User: The target is a polyketide cyclase/dehydrase/lipid transport protein from Alphaproteobacteria: MPWRVEIDCILDIPMDRAWALVRQPRTLTYISAPLLRFRPIDPPRWPEVWPKTEPETKPETESDTAPDRARAEEAPGVRYRVAMAFLGLVPMGRQWIVVSFPRAGAADPPGARLVRDNGSGDLVRMWDHWIIMVPRSDGRTEYRDRVDIAAGVLTPFIWAFAQVFYRWRQRRWRALCRREKAGGPA

The starting binder is a nanobody: QVQLQESGGGLVQAGGSLRLSCAAAGRLSSNTAVGWFRQAPGKEREFVGTMLLGSGSTYYADSVKGRFIISRDNAKNTVYLQMNSLKPEDTAVYYCAAKEYTPGRAFGITYWGQGTQVTVSS

The two are predicted to dock like this:
Amino acid sequence: MPWRVEIDCILDIPMDRAWALVRQPRTLTYISAPLLRFRPIDPPRWPEVWPKTEPETKPETESDTAPDRARAEEAPGVRYRVAMAFLGLVPMGRQWIVVSFPRAGAADPPGARLVRDNGSGDLVRMWDHWIIMVPRSDGRTEYRDRVDIAAGVLTPFIWAFAQVFYRWRQRRWRALCRREKAGGPA
Amino acid sequence: QVQLQESGGGLVQAGGSLRLSCAAAGRLSSNTAVGWFRQAPGKEREFVGTMLLGSGSTYYADSVKGRFIISRDNAKNTVYLQMNSLKPEDTAVYYCAAKEYTPGRAFGITYWGQGTQVTVSS
Repeated sequence: MPWRVEIDCILDIPMDRAWALVRQPRTLTYISAPLLRFRPIDPPRWPEVWPKTEPETKPETESDTAPDRARAEEAPGVRYRVAMAFLGLVPMGRQWIVVSFPRAGAADPPGARLVRDNGSGDLVRMWDHWIIMVPRSDGRTEYRDRVDIAAGVLTPFIWAFAQVFYRWRQRRWRALCRREKAGGPA
Repeated sequence: QVQLQESGGGLVQAGGSLRLSCAAAGRLSSNTAVGWFRQAPGKEREFVGTMLLGSGSTYYADSVKGRFIISRDNAKNTVYLQMNSLKPEDTAVYYCAAKEYTPGRAFGITYWGQGTQVTVSS
């Protein structure tokens, strides 16, 4: 049974800017440092932007009374093999990072954009991470990390680390946003 | 597959209150978002509000903010819509919808309930 971490914060930038940042692998590197360092294995270099994949599905059906067919088939995310190190020193094994951009459905918060990293690796059988970003009326962005973790007997320990890691990650996100004062006119 | 059933609709005077229930067959995991929608005769369905069950975070349409409250039963598979200070323009069929973010499988599916009528008389 997976254990969950769910943490949210407010980013002091507009949604379009936050979305542009979250799609960049260098953002992952910045917000994870120094707690986790990633070394790409295959491919040996990350792209500048996580590629979008189109769902391998039939066209979405719009119906008030029928099940949402958006789940019929989501295209597999692009897979990235990485080595991880705690504080850059203690090997944490290898992991698959599997990035995709699921469409928001009716029950999602209005205007939400979703990112999923449905990962797994040597230490962690499941590290299924959803990012839920919601535009606020004040022009800022609500940012939520939700991750389900299964690592066998290690699950409580990995979960405890993740509780610290995602809080640190969100602090780094807010710092990044303060430095990235960009976008359109105020 | 999740099946949803709304209940609690009825006739109420303006200024009154009603509480709608959205009951799921089986447990709603904390990996679920539950939304409320309404459709007045001759109009398109409109968003009322959504709750993320894991965090309890809620989001409301401006037309109902401050008057409607989404909550859940701690022990049960039920999400509520408490409607206060009702107005005749709140008259509609109210629907609940649920989406699960299923770990290990790719997709969220949105499941819809059958609807319950709310009529607010002036």

Where do they meet?

Advisor: The nanobody covers target strands bearing R4, R116, D128, E142, R144 and R146, and the target loop from A106 to P110. Numbering runs sequentially along each chain, with no antibody scheme. All structures here are predicted, and the binding outcomes are computed from them, not measured.

User: Binder R105 sits near the like-charged target R71, and its backbone hydrogen-bonds to target R116. What consequence does R105K have for binding?

Advisor: Predicted binding becomes much weaker, and no reliable pose emerges. Lysine keeps the charge, so arginine's shape or hydrogen bonding may matter. The starting sequence remains the working design.

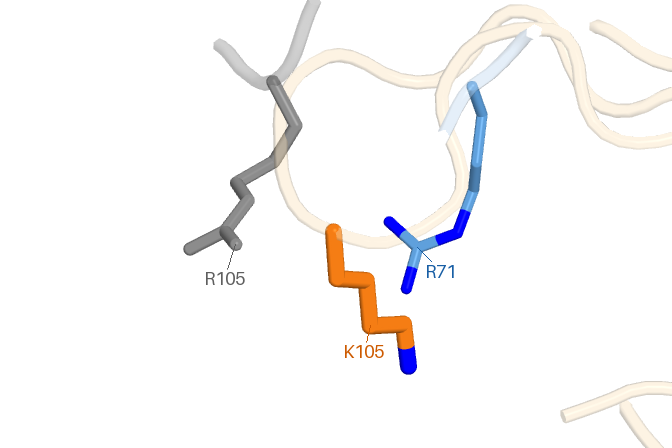
R105K overlaid on the earlier pose near target R71, with the old side chain gray, the new one orange and target residues blue. Each close-up shows one of several predicted models, with close polar atoms joined by dashes; only those that persist from model to model count as bonds in the text.

User: Binder G54, in CDR2, grazes target E6. Any binding benefit from G54V?

Advisor: None. It's a large predicted liability, leaving the placement uncertain. Valine may crowd the loop or resist a backbone shape that glycine allows.

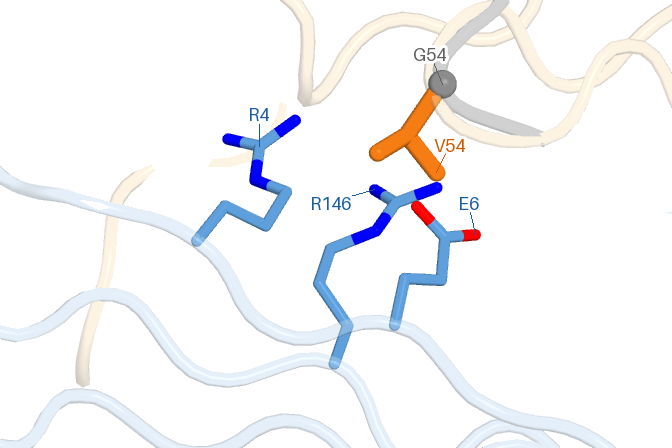
G54V overlaid on the earlier pose, with target R4, E6 and R146.

User: Back to binder R105, beside target R71 and R116. How would you describe the impact of R105E?

Advisor: Strongly negative, most likely, with no dependable pose predicted. Reversing the charge might seem to suit target R71, but lysine and glutamate both fare badly, so charge alone is an unlikely explanation.

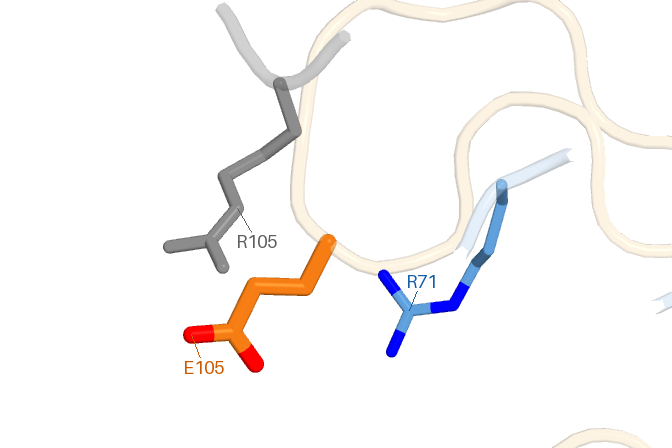
R105E overlaid on the earlier pose, with target R71.

User: Binder G108, in CDR3, brushes target A70 and R71. Tell me whether G108S affects binding.

Advisor: It seems to: predicted binding improves, and G108S joins the working design. The serine finds no consistent partner, while binder A106 loses its backbone bond to target R116 and binder F107 its packing against target E74. These contacts don't explain the gain; perhaps serine steadies the loop.

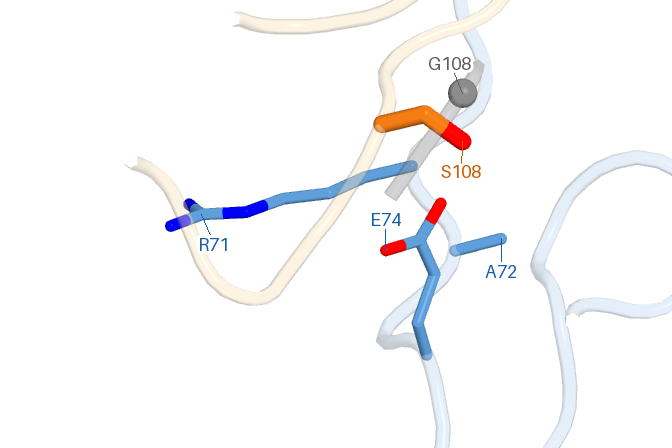
G108S with target R71, A72 and E74.

User: Binder K99 forms a salt bridge with target D108, binder G104's backbone bonds to target D128, and binder A106 skims target E74 and R116. What does K99H/G104R/A106S do to binding?

Advisor: Modelled binding becomes much weaker, in a different pose. H99 rests against target P109 and P110, R104 has no lasting contact, and S106 just reaches target D8. Losing the bonds to both aspartates plausibly hurts, though no change is isolated.

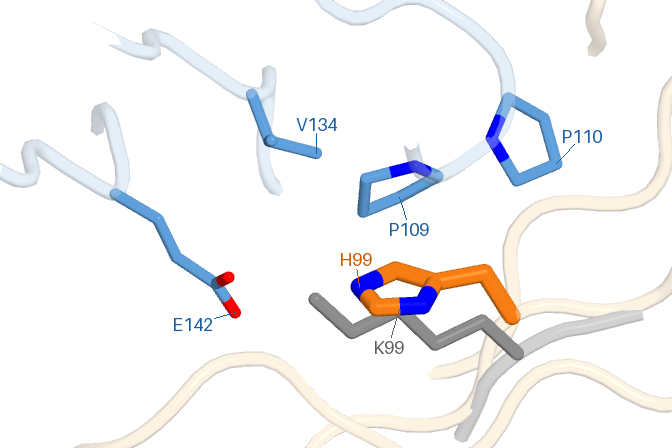
K99H with the old binder overlaid on the new pose, near target P109, P110, V134 and E142.

User: Binder S30 hydrogen-bonds to target R4, binder T50 to target A107's backbone, and binder G54 grazes target R4 and E6. Any benefit from S30R/T50R/G54V?

Advisor: None. Predicted binding is far worse, without a settled pose. G54V was already harmful alone, and the arginines may be too bulky to replace small hydroxyl side chains.

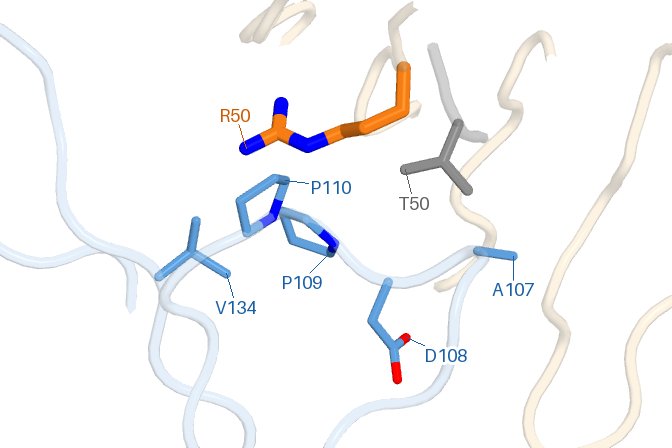
T50R with target A107, D108, P109, P110 and V134.

User: Binder S57 hydrogen-bonds to target R144, binder R105's backbone bonds to target R116, and binder S108 has no regular partner. How would you describe the impact of S57E/R105D/S108V?

Advisor: Very negative, the prediction suggests, with no trustworthy contacts to inspect. Another acid at binder position 105 may repeat the trouble with R105E, but the other changes could contribute.

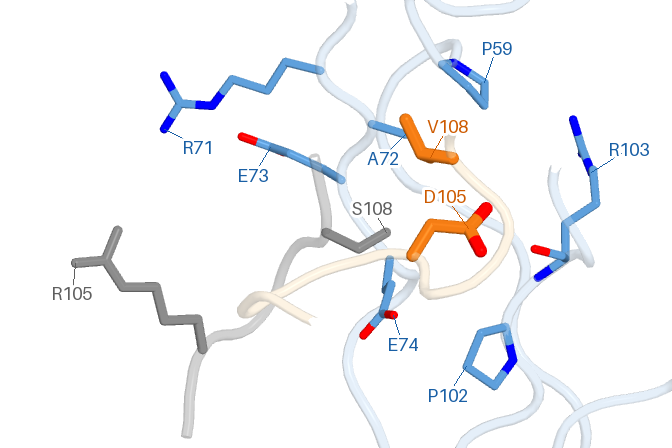
R105D/S108V overlaid on the earlier pose, near target R71 to E74 and R103.

User: Binder N31, in CDR1, hydrogen-bonds to target R4. Tell me whether N31D affects binding.

Advisor: It seems to: computed binding weakens sharply. D31 makes only glancing contact with target R4 and R146. In this setting, a negative charge near arginines apparently doesn't make up for the lost bond.

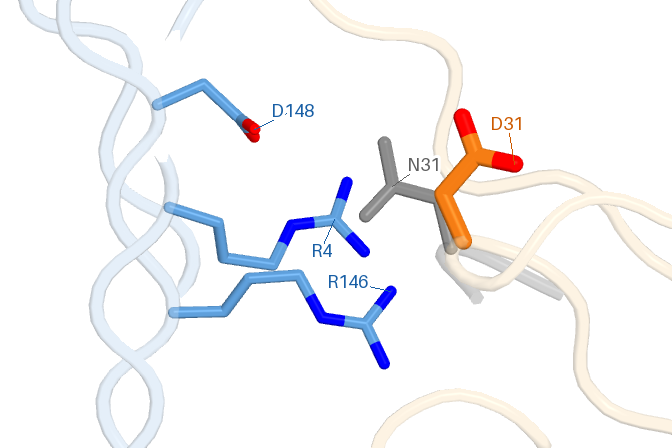
N31D with target R4, R146 and D148.

User: Binder P103, in CDR3, lies against target M126 and D148. What consequence does P103K have?

Advisor: Binding is predicted to become much weaker, and the pose is unresolved. Despite the acid nearby, proline's compact, rigid ring probably serves better than a flexible positive chain.

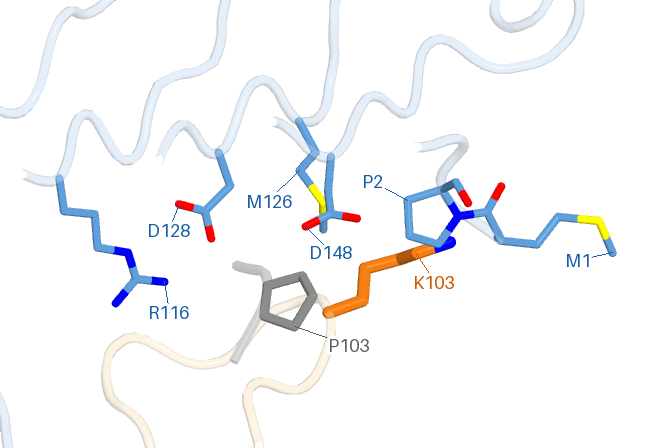
P103K overlaid on the earlier pose, near target R116, M126, D128 and D148.

User: Binder A33 rests on target A107, which binder A97 grazes. Binder Y59 contacts target P109, V134 and E142, hydrogen-bonding to E142 and R144. Any benefit from A33G/Y59R/A97G?

Advisor: None. It's a major predicted liability, with no clear docking. Arginine may not reproduce tyrosine's packing, and the glycines may loosen the fold; this round can't separate those effects.

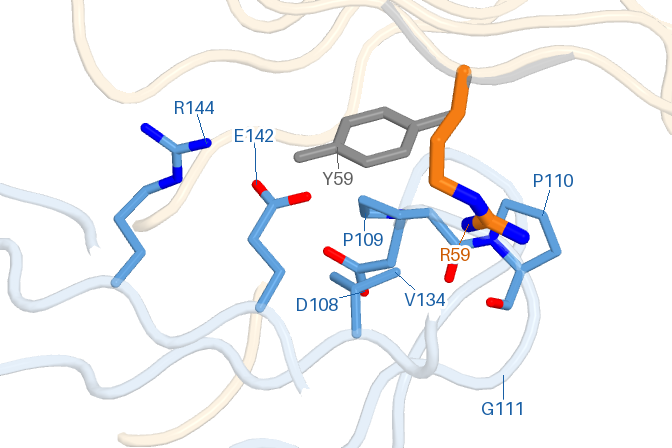
Y59R overlaid on the earlier pose, near target P109, V134, E142 and R144.

User: Binder G54 skims target R4 and E6, binder S55 hydrogen-bonds to target R144, and binder F107 now leans on target R71 and A72. How would you describe the impact of G54L/S55E/F107Y?

Advisor: Strongly negative, most likely, as no convincing complex is predicted. Bulk at binder position 54 is a suspect, given G54V, but it isn't tested alone here.

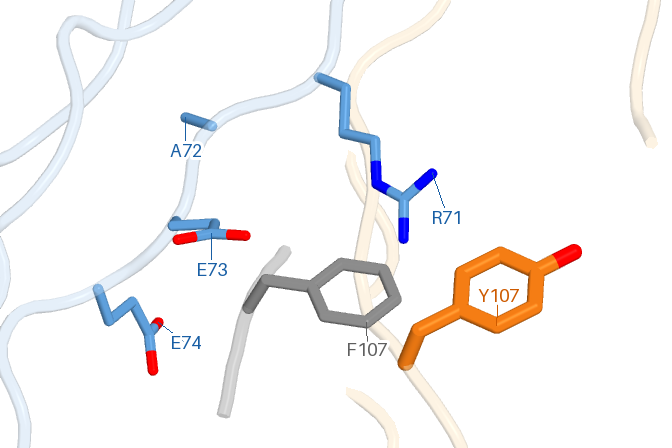
F107Y overlaid on the earlier pose, with target R71 to E74.

User: Binder S30 bonds to target R4, binder P103 meets target M126 and D148, and binder F107 meets target R71 and A72. Tell me whether S30E/P103Y/F107Y affects binding.

Advisor: It seems to: predicted binding weakens greatly, leaving the new contacts unknown. Losing the proline may again disturb CDR3, though any of the three could be responsible.

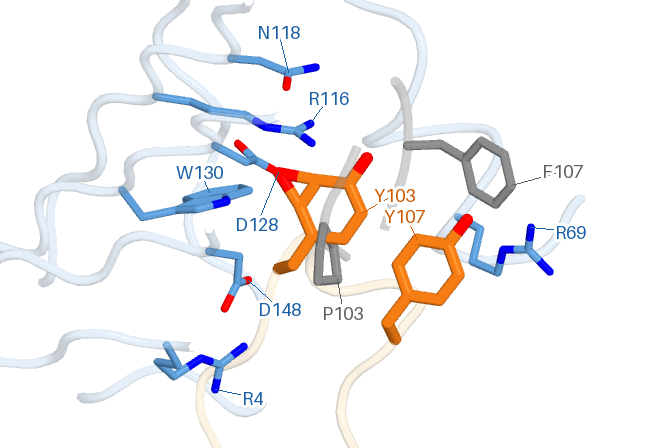
P103Y/F107Y near target R69, R116, D128, W130 and D148.

User: Binder Y59 spans target P109, V134, E142 and R144. What consequence does Y59S have alone?

Advisor: Expected binding becomes much weaker, with no secure placement. Serine keeps a hydroxyl, which suggests that the ring's reach and packing surface matter.

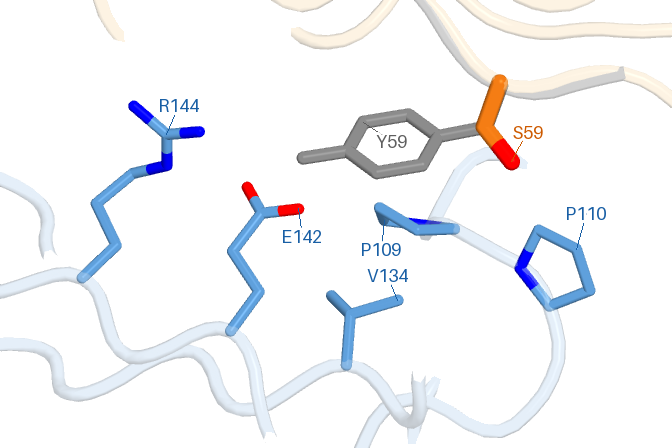
Y59S overlaid on the earlier pose, with target P109, P110, V134, E142 and R144.

User: Binder L52 sits against target P109 and R144, binder K99 pairs with target D108, and binder P103 touches target M126 and D148. Any benefit from L52F/K99H/P103R?

Advisor: None. The predicted loss is large and the pose doubtful. Histidine, shorter and mostly neutral, probably can't keep the salt bridge, but two packing residues change too.

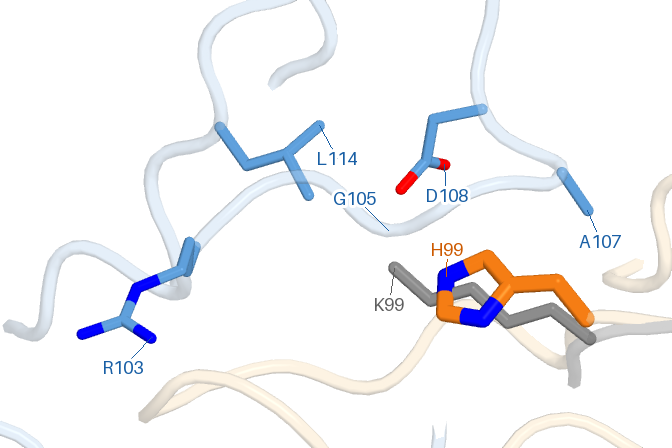
K99H overlaid on the earlier pose, near target R103, A107, D108 and L114.

User: Binder S30 bonds to target R4, binder L52 contacts target P109 and R144, and binder K99 bridges to target D108. How would you describe the impact of S30T/L52I/K99I?

Advisor: Heavily negative in the prediction, with no reliable arrangement. Isoleucine cannot form the salt bridge, a plausible cause, although the two milder substitutions may also cost something.

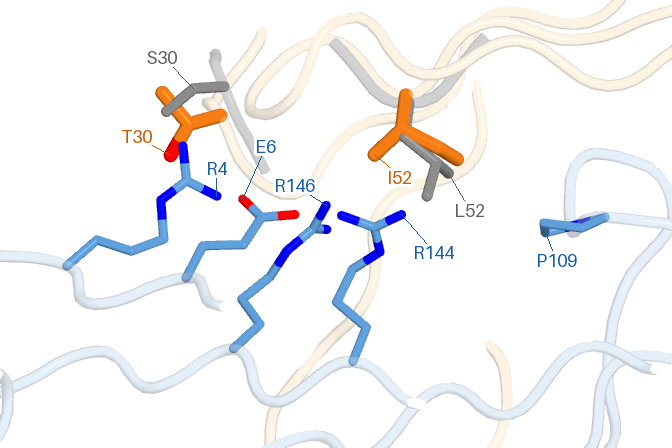
S30T/L52I overlaid on the earlier pose, with target R4, E6, P109, R144 and R146.

User: Binder N31 hydrogen-bonds to target R4, binder S57 to target R144, and binder T102's backbone to target R116. Tell me whether N31D/S57R/T102L affects binding.

Advisor: It seems to: predicted binding improves, and all three enter the working design. D31 makes a backbone hydrogen bond to target R146, and L102 keeps the one to target R116. R57 forms a salt bridge with target E142 and lies against target R144 despite their like charges.

Elsewhere, binder Y59 loses its bond to target R144 but gains packing with target P110. Binder R105's backbone bonds to target N118, and binder S108 pairs backbones with target E73. The salt bridge may help, but no single change can be credited. N31D was harmful alone, so its effect may depend on its companions or be outweighed by them.

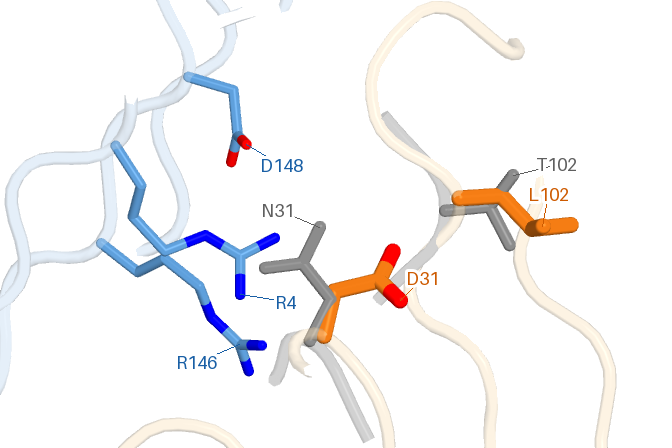
N31D/T102L with target R4, R146 and D148.

User: Which design is best overall?

Advisor: The one carrying N31D/S57R/T102L/G108S, with a confidently modelled interface and far better predicted binding than the start: QVQLQESGGGLVQAGGSLRLSCAAAGRLSSDTAVGWFRQAPGKEREFVGTMLLGSGRTYYADSVKGRFIISRDNAKNTVYLQMNSLKPEDTAVYYCAAKEYLPGRAFSITYWGQGTQVTVSS

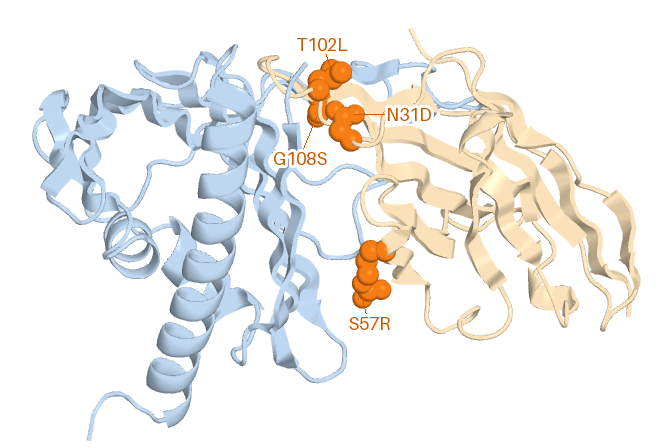
The final complex, with the target pale blue, the binder pale orange and the changed side chains as orange spheres.

User: What does this target want from a binder?

Advisor: The predictions favor enclosing the target's A106 to P110 loop with nonpolar binder residues A33, F37, F47, L52 and W112, a hydroxyl from T50, and K99 and Y101 bonding to target D108. Near target E142 and R144, they favor tyrosine at binder position 59 and, in combination with D31 and L102, arginine at 57. Binder S30 supplies a small polar partner for target R4.

CDR3 works largely through its backbone: binder residues 102 to 105 bond to target R116, N118 and D128, while binder S108, T110 and W112 pair with target E73, R71 and R69. Loop shape therefore probably matters, and the predictions favor binder P103, R105 and S108.

They disfavor bulk at binder G54, shrinking Y59, N31D alone, and choosing charges merely to complement a neighbor. Every replacement of binder S30 or K99 also fares badly, though always alongside other changes.